Biochemist: Our target is a general secretion pathway GspH domain-containing protein from an Acidobacteriota bacterium, possibly just one domain of it: MIAGRRLLRSANLPREIAAQMRYTRQQAMSQRQAFTFQYDNSTKTIRIFDHNNTSCNMTGVEVLSAPGYPNTACTTTVLTMPMATGGGLPASELSYGIPSGISSTTLDDGNTMTALTGSVINITFQPNGTVVDTLGNYAKPAIFLYNNQVPTETAVAISVLGGAGRIKVWRYSASASKYAE

The starting antibody Fv is: VH: DVQLQESGPSLVKPSQTLSLTCSVTGDSITNKYWSWIRKFPGNRLEYMGYVSMGGYTKYNPSLKSRISITRDTSKNQYYLDLNSVTTEDTATYYCANYSGRYWGQGTLVTVSA VL: DIVLTQSPATLSVTPGNSVSLSCRASQSISNYLHWYQQKSHESPRLLIKYASTLESGIPSRFSGSGSGTDFTLSINSVETEDFGMYFCQQSYSAHLTFGGGTKLEIK

The two are predicted to dock like this:
Amino acid sequence: MIAGRRLLRSANLPREIAAQMRYTRQQAMSQRQAFTFQYDNSTKTIRIFDHNNTSCNMTGVEVLSAPGYPNTACTTTVLTMPMATGGGLPASELSYGIPSGISSTTLDDGNTMTALTGSVINITFQPNGTVVDTLGNYAKPAIFLYNNQVPTETAVAISVLGGAGRIKVWRYSASASKYAE
Amino acid sequence: DVQLQESGPSLVKPSQTLSLTCSVTGDSITNKYWSWIRKFPGNRLEYMGYVSMGGYTKYNPSLKSRISITRDTSKNQYYLDLNSVTTEDTATYYCANYSGRYWGQGTLVTVSA
Amino acid sequence: DIVLTQSPATLSVTPGNSVSLSCRASQSISNYLHWYQQKSHESPRLLIKYASTLESGIPSRFSGSGSGTDFTLSINSVETEDFGMYFCQQSYSAHLTFGGGTKLEIK
């Protein structure tokens, strides 16, 4: 497969991810209930969970990168969306993380973002629209993805910025040596 | 600037319910997770439980049959009720945000006949 | 329950010397380990979060390290205001627990 097609097929991923993150946040605020955006890197699948099970406690499972998350007995899955395979991008080309040769998670606006790690990445939006860490402090997480066949040219970050929970897409600029809007 | 202040009785009789109030200023209680923690004589800390932004609670399993944490968002207060107290519940009680950055001054509650 | 075992129970030090306090978890808790200081007649004060991240406003002579089951709080060049109790606390599970504490006292 030629590099031009990989770049084209990869270009829509961050927009799709951001749209689903914005939907998740909007639902958390409008329903006054926690909602989780999940990226499962092992299956390359996005899932969205509604924490609407009144028989369950939302404690602990709503924080970023918490082990054992999610407790699916206590949530309703409202979206399952396989990434990459539906758009002609092979799942094997999609990698989570920051490619080698890129050492900074500081975005071109000067904010430092927390890169999420692990094979299952969870971002839980609180009823006030923010994301919190495992101590309940407001967090500034980012999801980092790239096509491993063209890693620098396709490197993107999708971030939740500030206490307002704003979601932005950043693309790596080799000329600027940073992720830029 | 977030500030927390515990209020309630300093003396409670055995078998009664210990009830405490935490008054919060500087932020809405719907914007954070809020905790109750106690310190026994002998410097042992025990995490009692918390309430989430959405009003859901999680309790220490050893207290689950006796504890209730509630809140009143219009007064910006959250509460501890501990039922059926014994002398072993004598402690300094603290309210704090979940992260542990903001704490009240603590209030000593003695359980004695 | 996740049990946190702190050692030593008491640590005597001359101001100006450096010390290390240990916290051991009964199971792996990744980096979800936090350190508190409590001086006499004061509320606990958060020092270190996530094993190694210094809380805002805490002097840089405090540092933390470790991951998994073994964690260390280090104080470089202990000052007189540092004496008191030190507690570790885990947030790995929703049932938050504290260690038994280490008393740091003047030698």

Where does it sit?

Structural biologist: On target loops, mainly T59 to G68 and Q126 to Y138. Antibody residues carry HC or LC, for heavy or light chain, and are numbered sequentially along each; unprefixed residues are the target's. L135 lies against HC Y98, HC S99, LC H34, LC K49 and LC Y50, while HC Y33 and HC M53 meet Q126. All structures and binding changes here come from computed models of each complex, not from measurement.

Biochemist: What happens with HC S52->D and LC A94->M? Neither original residue holds a steady target contact.

Structural biologist: Predicted binding is much weaker. The model cannot place the antibody reliably, so no contacts explain the drop, and we keep the starting sequence as the working design.

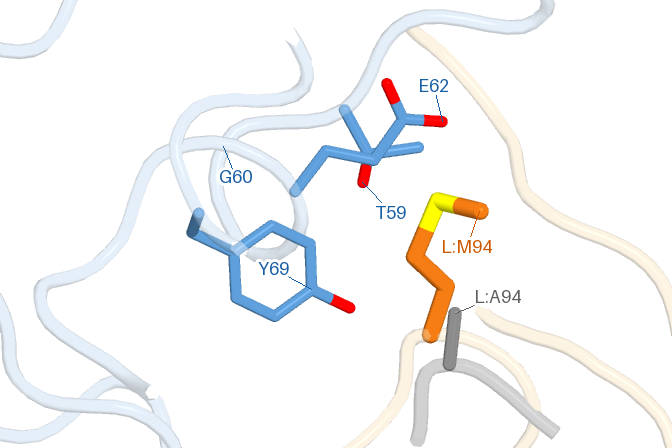
LC A94->M near target T59, G60, E62 and Y69, with the old side chain gray, the new one orange and target residues blue. Only one of the repeated predictions is pictured each time, with dashes for its possible hydrogen bonds; the text counts only contacts that most of the models share.

Biochemist: And LC Y32->S with LC S91->L? The tyrosine hydrogen-bonds to the S65 backbone and rests on T134; the serine grazes T134 and L135.

Structural biologist: That is computed to be highly unfavorable, with no dependable docking. Serine may be too short to bridge the two target loops, or leucine may crowd the space beside L135.

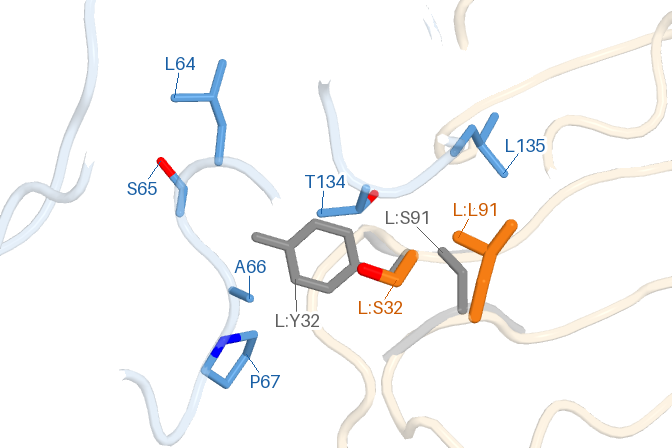
LC Y32->S and LC S91->L laid onto the earlier pose, with target S65, T134 and L135.

Biochemist: Take HC S99->N and LC Y50->F. The serine touches L135, pairs with its backbone and hydrogen-bonds to N137. The tyrosine lies against D133 and L135, hydrogen-bonding along D133 to L135.

Structural biologist: The pair is predicted to be strongly deleterious, and the placement becomes uncertain. Phenylalanine has no side-chain hydrogen-bond donor, and asparagine needs more room than serine; either could matter.

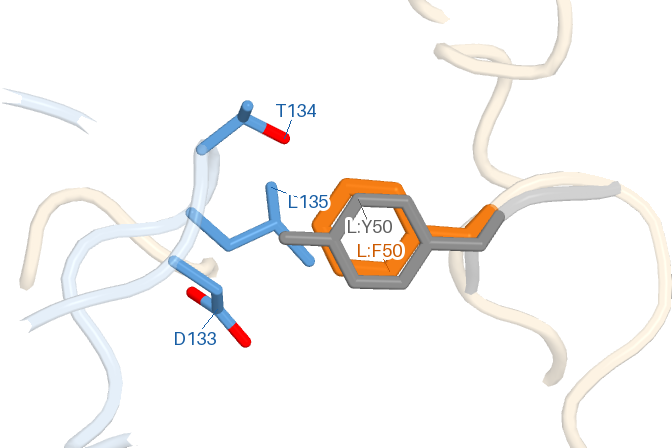
LC Y50->F superposed on the earlier pose, beside target D133, T134 and L135.

Biochemist: What about LC Y50->W at that same spot, with HC Y56->N in CDR-H2, where tyrosine only brushes N57 and M58?

Structural biologist: Predicted binding is stronger, and this becomes the working design. LC W50 covers D133 and L135 and hydrogen-bonds to T134, plausibly because tryptophan combines a broad ring with a donor. HC N56 hydrogen-bonds to E62, HC Y33 gains contact with E62, and the LC A94 backbone bonds to S65. The two substitutions' contributions cannot be separated.

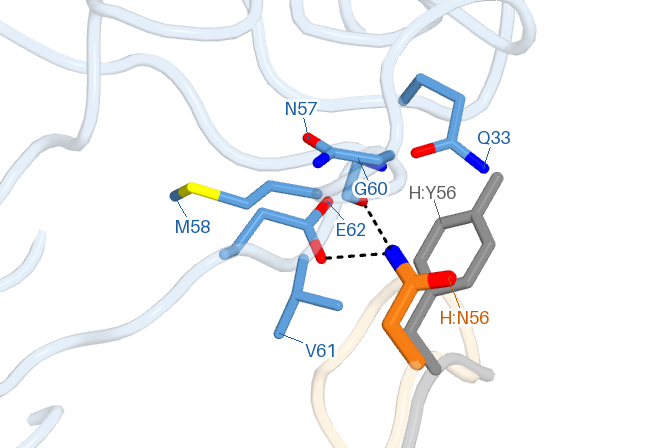
HC Y56->N among target N57, M58, G60, V61 and E62.

Biochemist: Suppose we make HC N56->Y and LC A94->G, the positions bonded to E62 and S65.

Structural biologist: The result is computed to be very unfavorable. HC Y56 rests on M58 in place of the E62 bond, LC G94 scarcely reaches S65, and LC Y92 leaves A66. The grip on this loop seems to loosen, perhaps partly because glycine makes CDR-L3 more flexible.

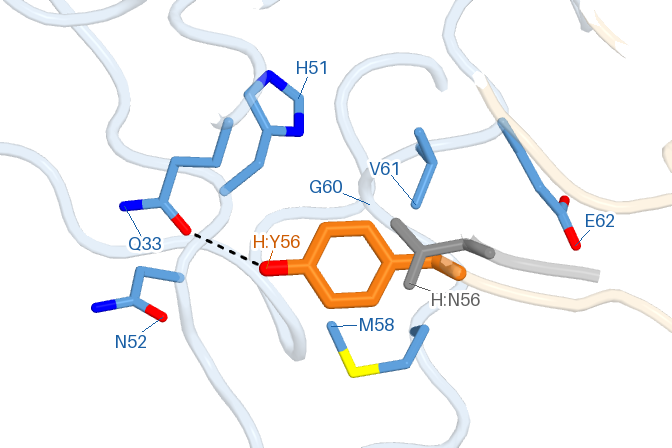
HC N56->Y with target M58, G60, V61 and E62.

Biochemist: How do HC Y33->R and LC W50->Y fare? HC Y33 contacts E62 and L64 and hydrogen-bonds to Q126 and the E62 backbone; the tryptophan spans D133 to L135.

Structural biologist: Predicted binding falls sharply, and no convincing complex emerges. The starting design docks with LC Y50, so I suspect the arginine, a flexible, charged replacement for a ring beside hydrophobic L64.

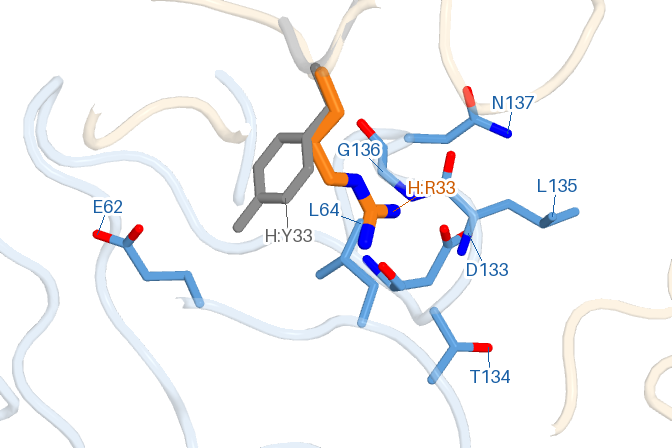
HC Y33->R overlaid on the earlier pose, with target E62, L64 and D133 to N137.

Biochemist: Consider HC N56->H, at the E62 hydrogen bond, plus LC Y32->D, where the ring lies on A66 and T134.

Structural biologist: Together they are predicted to be severely deleterious, leaving the docking unresolved. Aspartate would put a charge where a ring covers uncharged surface, and histidine may not reproduce asparagine's bonding geometry.

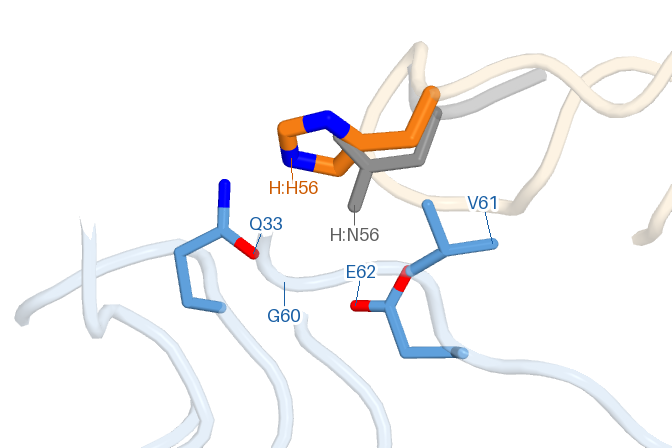
HC N56->H laid onto the earlier pose, near target Q33, G60, V61 and E62.

Biochemist: What of HC Y50->R and HC S99->R? The tyrosine skims E62 to L64, and the serine still holds L135 and N137.

Structural biologist: Predicted binding is far weaker, with no trustworthy placement. Acidic E62 and D133 are nearby, but long, charged side chains may simply not fit against L64 and L135.

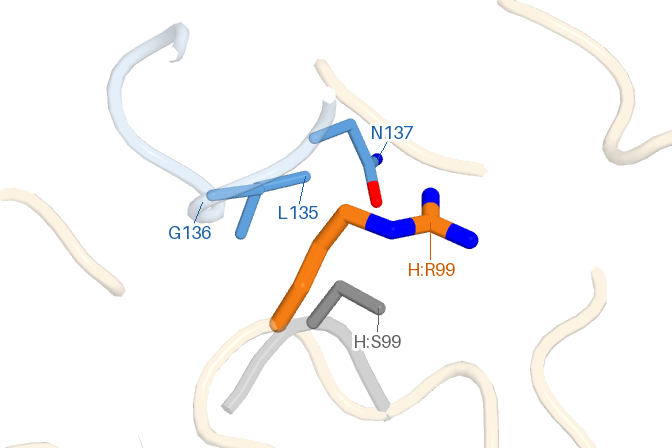
HC S99->R superposed on the earlier pose, beside target L135, G136 and N137.

Biochemist: And HC Y33->F with HC S52->D? Both originals touch and hydrogen-bond to E62, and the tyrosine also engages L64 and Q126.

Structural biologist: This variant is predicted to be beneficial and takes over as the working design. HC F33 rests on Q126, HC D52 just grazes G60, and HC N56 loses its E62 bond. Those contacts don't explain the gain, though it suggests the tyrosine hydroxyl is dispensable. HC S52->D also accompanied a steep predicted loss earlier, so context matters.

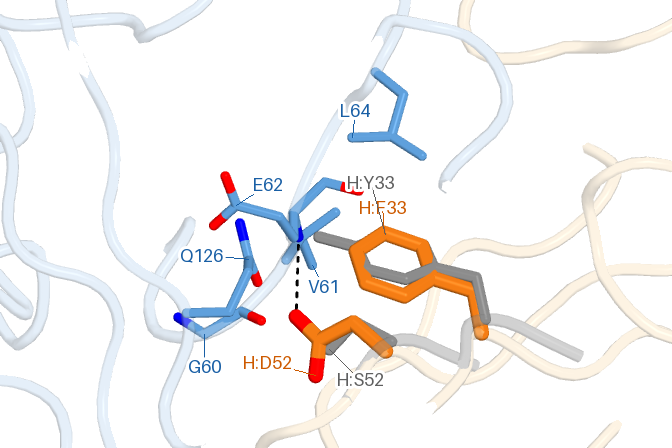
HC Y33->F and HC S52->D with target G60, V61, E62, L64 and Q126.

Biochemist: How about HC Y50->M and LC S93->R? The tyrosine is in slight contact with E62, and the serine has no regular partner.

Structural biologist: They are computed to be unfavorable. HC M50 meets V61, LC R93 brushes A66 and P67, and HC F33 gains V132, but LC W50 loses its bond to T134. The added packing may not repay that loss.

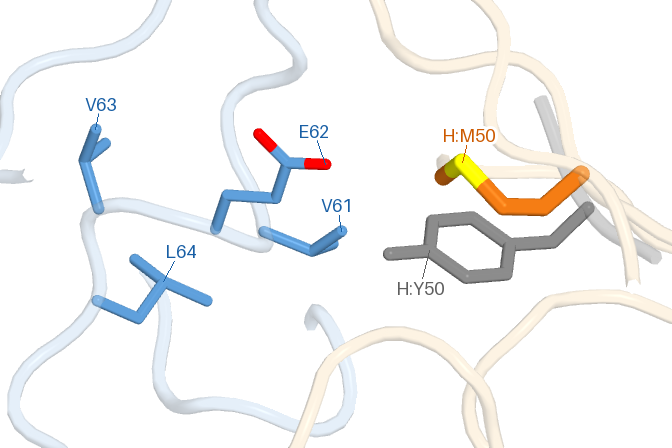
HC Y50->M facing target V61, E62, V63 and L64.

Biochemist: Take HC S99->G with LC A94->M. The serine touches L135 and pairs with its backbone; the alanine has no lasting contact here.

Structural biologist: Predicted binding weakens. Glycine keeps the backbone bond but loses the packing on L135, while LC M94 reaches M58. Even a small side chain beside L135 may be worth more than that new contact.

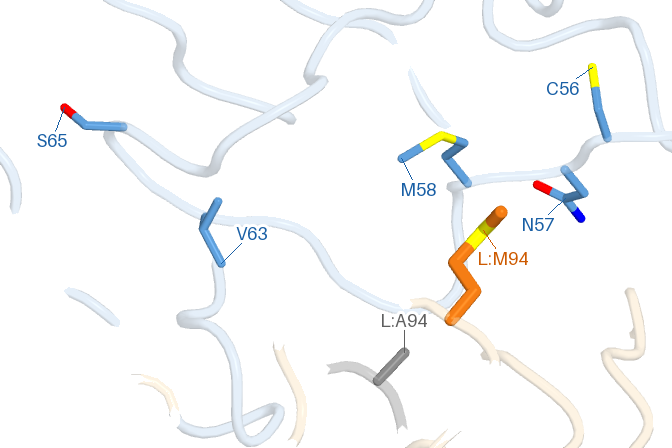
LC A94->M near target N57, M58, V63 and S65.

Biochemist: What do HC G54->N and LC H95->P do? The glycine lightly touches R32 and P127, and the histidine makes no consistent contact.

Structural biologist: A large loss of binding is predicted, without a settled pose. Either could distort its loop, since glycine allows unusual backbone angles and proline restricts them.

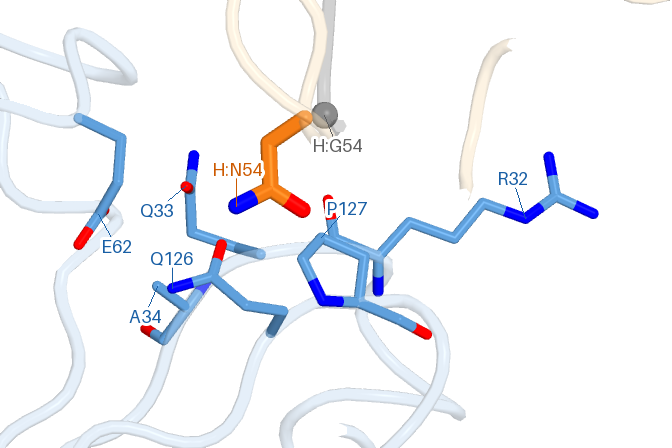
HC G54->N overlaid on the earlier pose, with target R32, Q33, Q126 and P127.

Biochemist: And HC G54->N with HC K58->A, where the lysine currently has no stable target partner?

Structural biologist: That too is computed to be strongly unfavorable, and the docking is again unclear. The shared asparagine comes under suspicion.

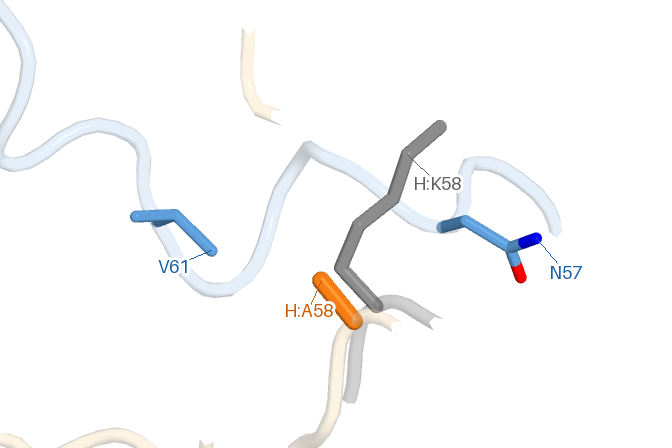
HC K58->A beside target N57 and V61.

Biochemist: What if HC G54->N is paired with HC S99->G, at the L135 contact?

Structural biologist: Predicted binding is much weaker, with no credible placement. HC S99->G still docks alongside LC A94->M, whereas every variant with HC N54 fails to. I infer that CDR-H2 needs glycine's flexibility or small size near R32 and P127, although the substitution never appears alone.

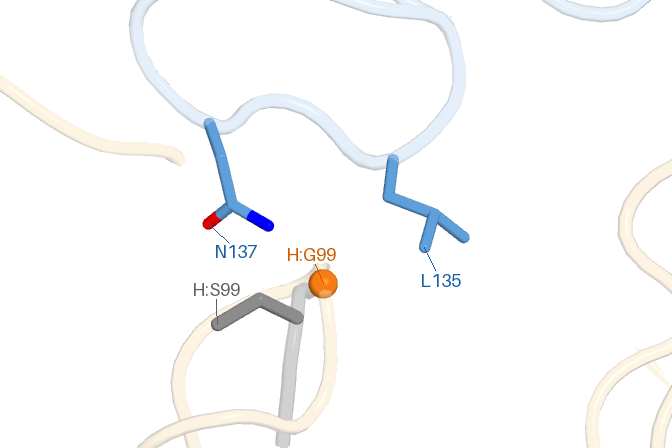
HC S99->G next to target L135 and N137.

Biochemist: What about HC K58->A with HC R101->S in CDR-H3? Neither original keeps a steady hold on the target.

Structural biologist: The combination is predicted to be beneficial, so it is the new working design. HC A58 and HC N56 both now rest on V61, while HC S101 stays off the target. Trimming the lysine may let the valine settle closer, but an indirect effect of removing the arginine is also possible.

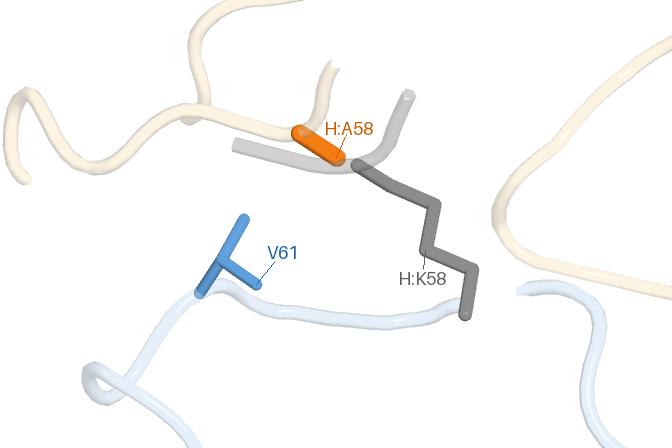
HC K58->A with target V61.

Biochemist: How do HC N56->L and LC S93->T compare? The asparagine lies on G60 and V61 and bonds to the G60 backbone; the serine grazes S65.

Structural biologist: Predicted binding is weaker. LC T93 still only grazes S65, and HC L56 contacts T59 instead. HC F33 loses E62, and HC Y50 and HC D52 lose their bonds to its backbone. Leucine's side chain cannot hydrogen-bond, so the asparagine may help hold this loop in register.

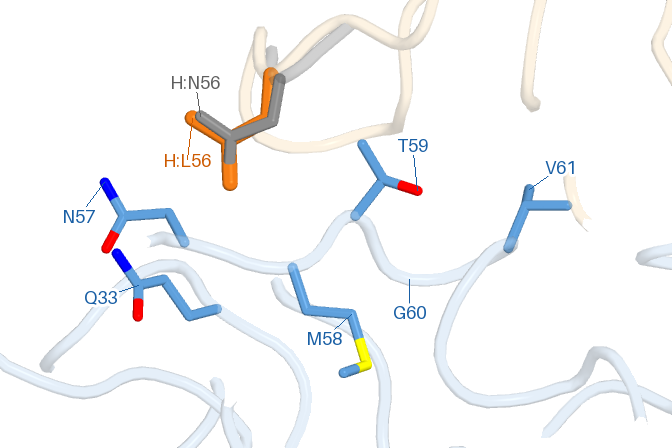
HC N56->L among target M58, T59, G60 and V61.

Biochemist: And HC Y50->E with LC Y92->F? The first tyrosine lies against V61 and bonds to the E62 backbone; the second rests on P67.

Structural biologist: This is computed to be highly unfavorable. LC F92 keeps P67, but the pose shifts, with HC E50 and HC D52 meeting T59. HC F33 and HC D52 lose their holds on E62, and HC N31 its backbone bond to Y138. Glutamate probably suits neither hydrophobic V61 nor acidic E62.

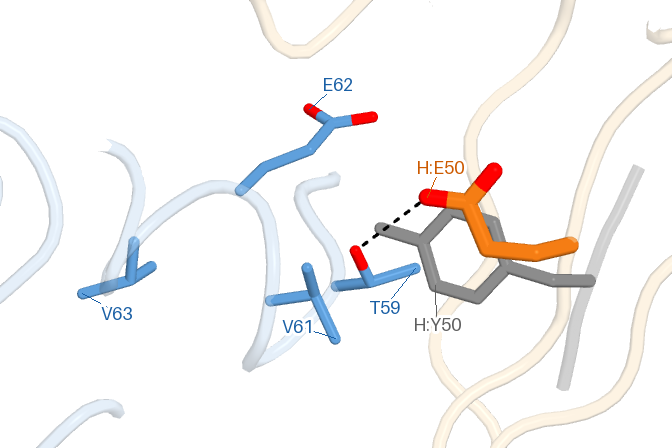
HC Y50->E with target T59, V61, E62 and V63.

Biochemist: Which design comes out best overall?

Structural biologist: The one carrying HC Y33->F, HC S52->D, HC Y56->N, HC K58->A, HC R101->S and LC Y50->W. Its modelled interface is confident, and predicted binding is far stronger than at the start. Its sequence is: VH: DVQLQESGPSLVKPSQTLSLTCSVTGDSITNKFWSWIRKFPGNRLEYMGYVDMGGNTAYNPSLKSRISITRDTSKNQYYLDLNSVTTEDTATYYCANYSGSYWGQGTLVTVSA VL: DIVLTQSPATLSVTPGNSVSLSCRASQSISNYLHWYQQKSHESPRLLIKWASTLESGIPSRFSGSGSGTDFTLSINSVETEDFGMYFCQQSYSAHLTFGGGTKLEIK

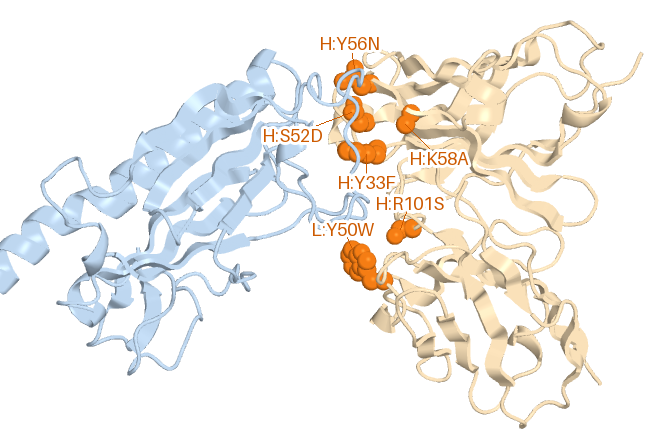
The final complex, with the target pale blue, the binder pale orange and side chains that differ from the start as orange spheres.

Biochemist: So what does this target want from a binder?

Structural biologist: The predictions favor enclosing L135 with HC Y98, a small HC S99, LC H34, LC K49 and an aromatic hydrogen-bond donor, LC W50, that also reaches T134. Along G60 to P67, they favor rings at HC F33, HC Y50, LC Y32 and LC Y92, compact polar side chains at HC D52 and HC N56 for the target's backbone, and a small HC A58 against V61. HC N31 and HC M53 cover Q126 to N128.

They argue against replacing HC G54, swapping interface rings for charged residues, enlarging or removing the HC S99 side chain, and putting bulkier residues at HC N56. Since the substitutions all come in pairs, each single-position preference remains an inference.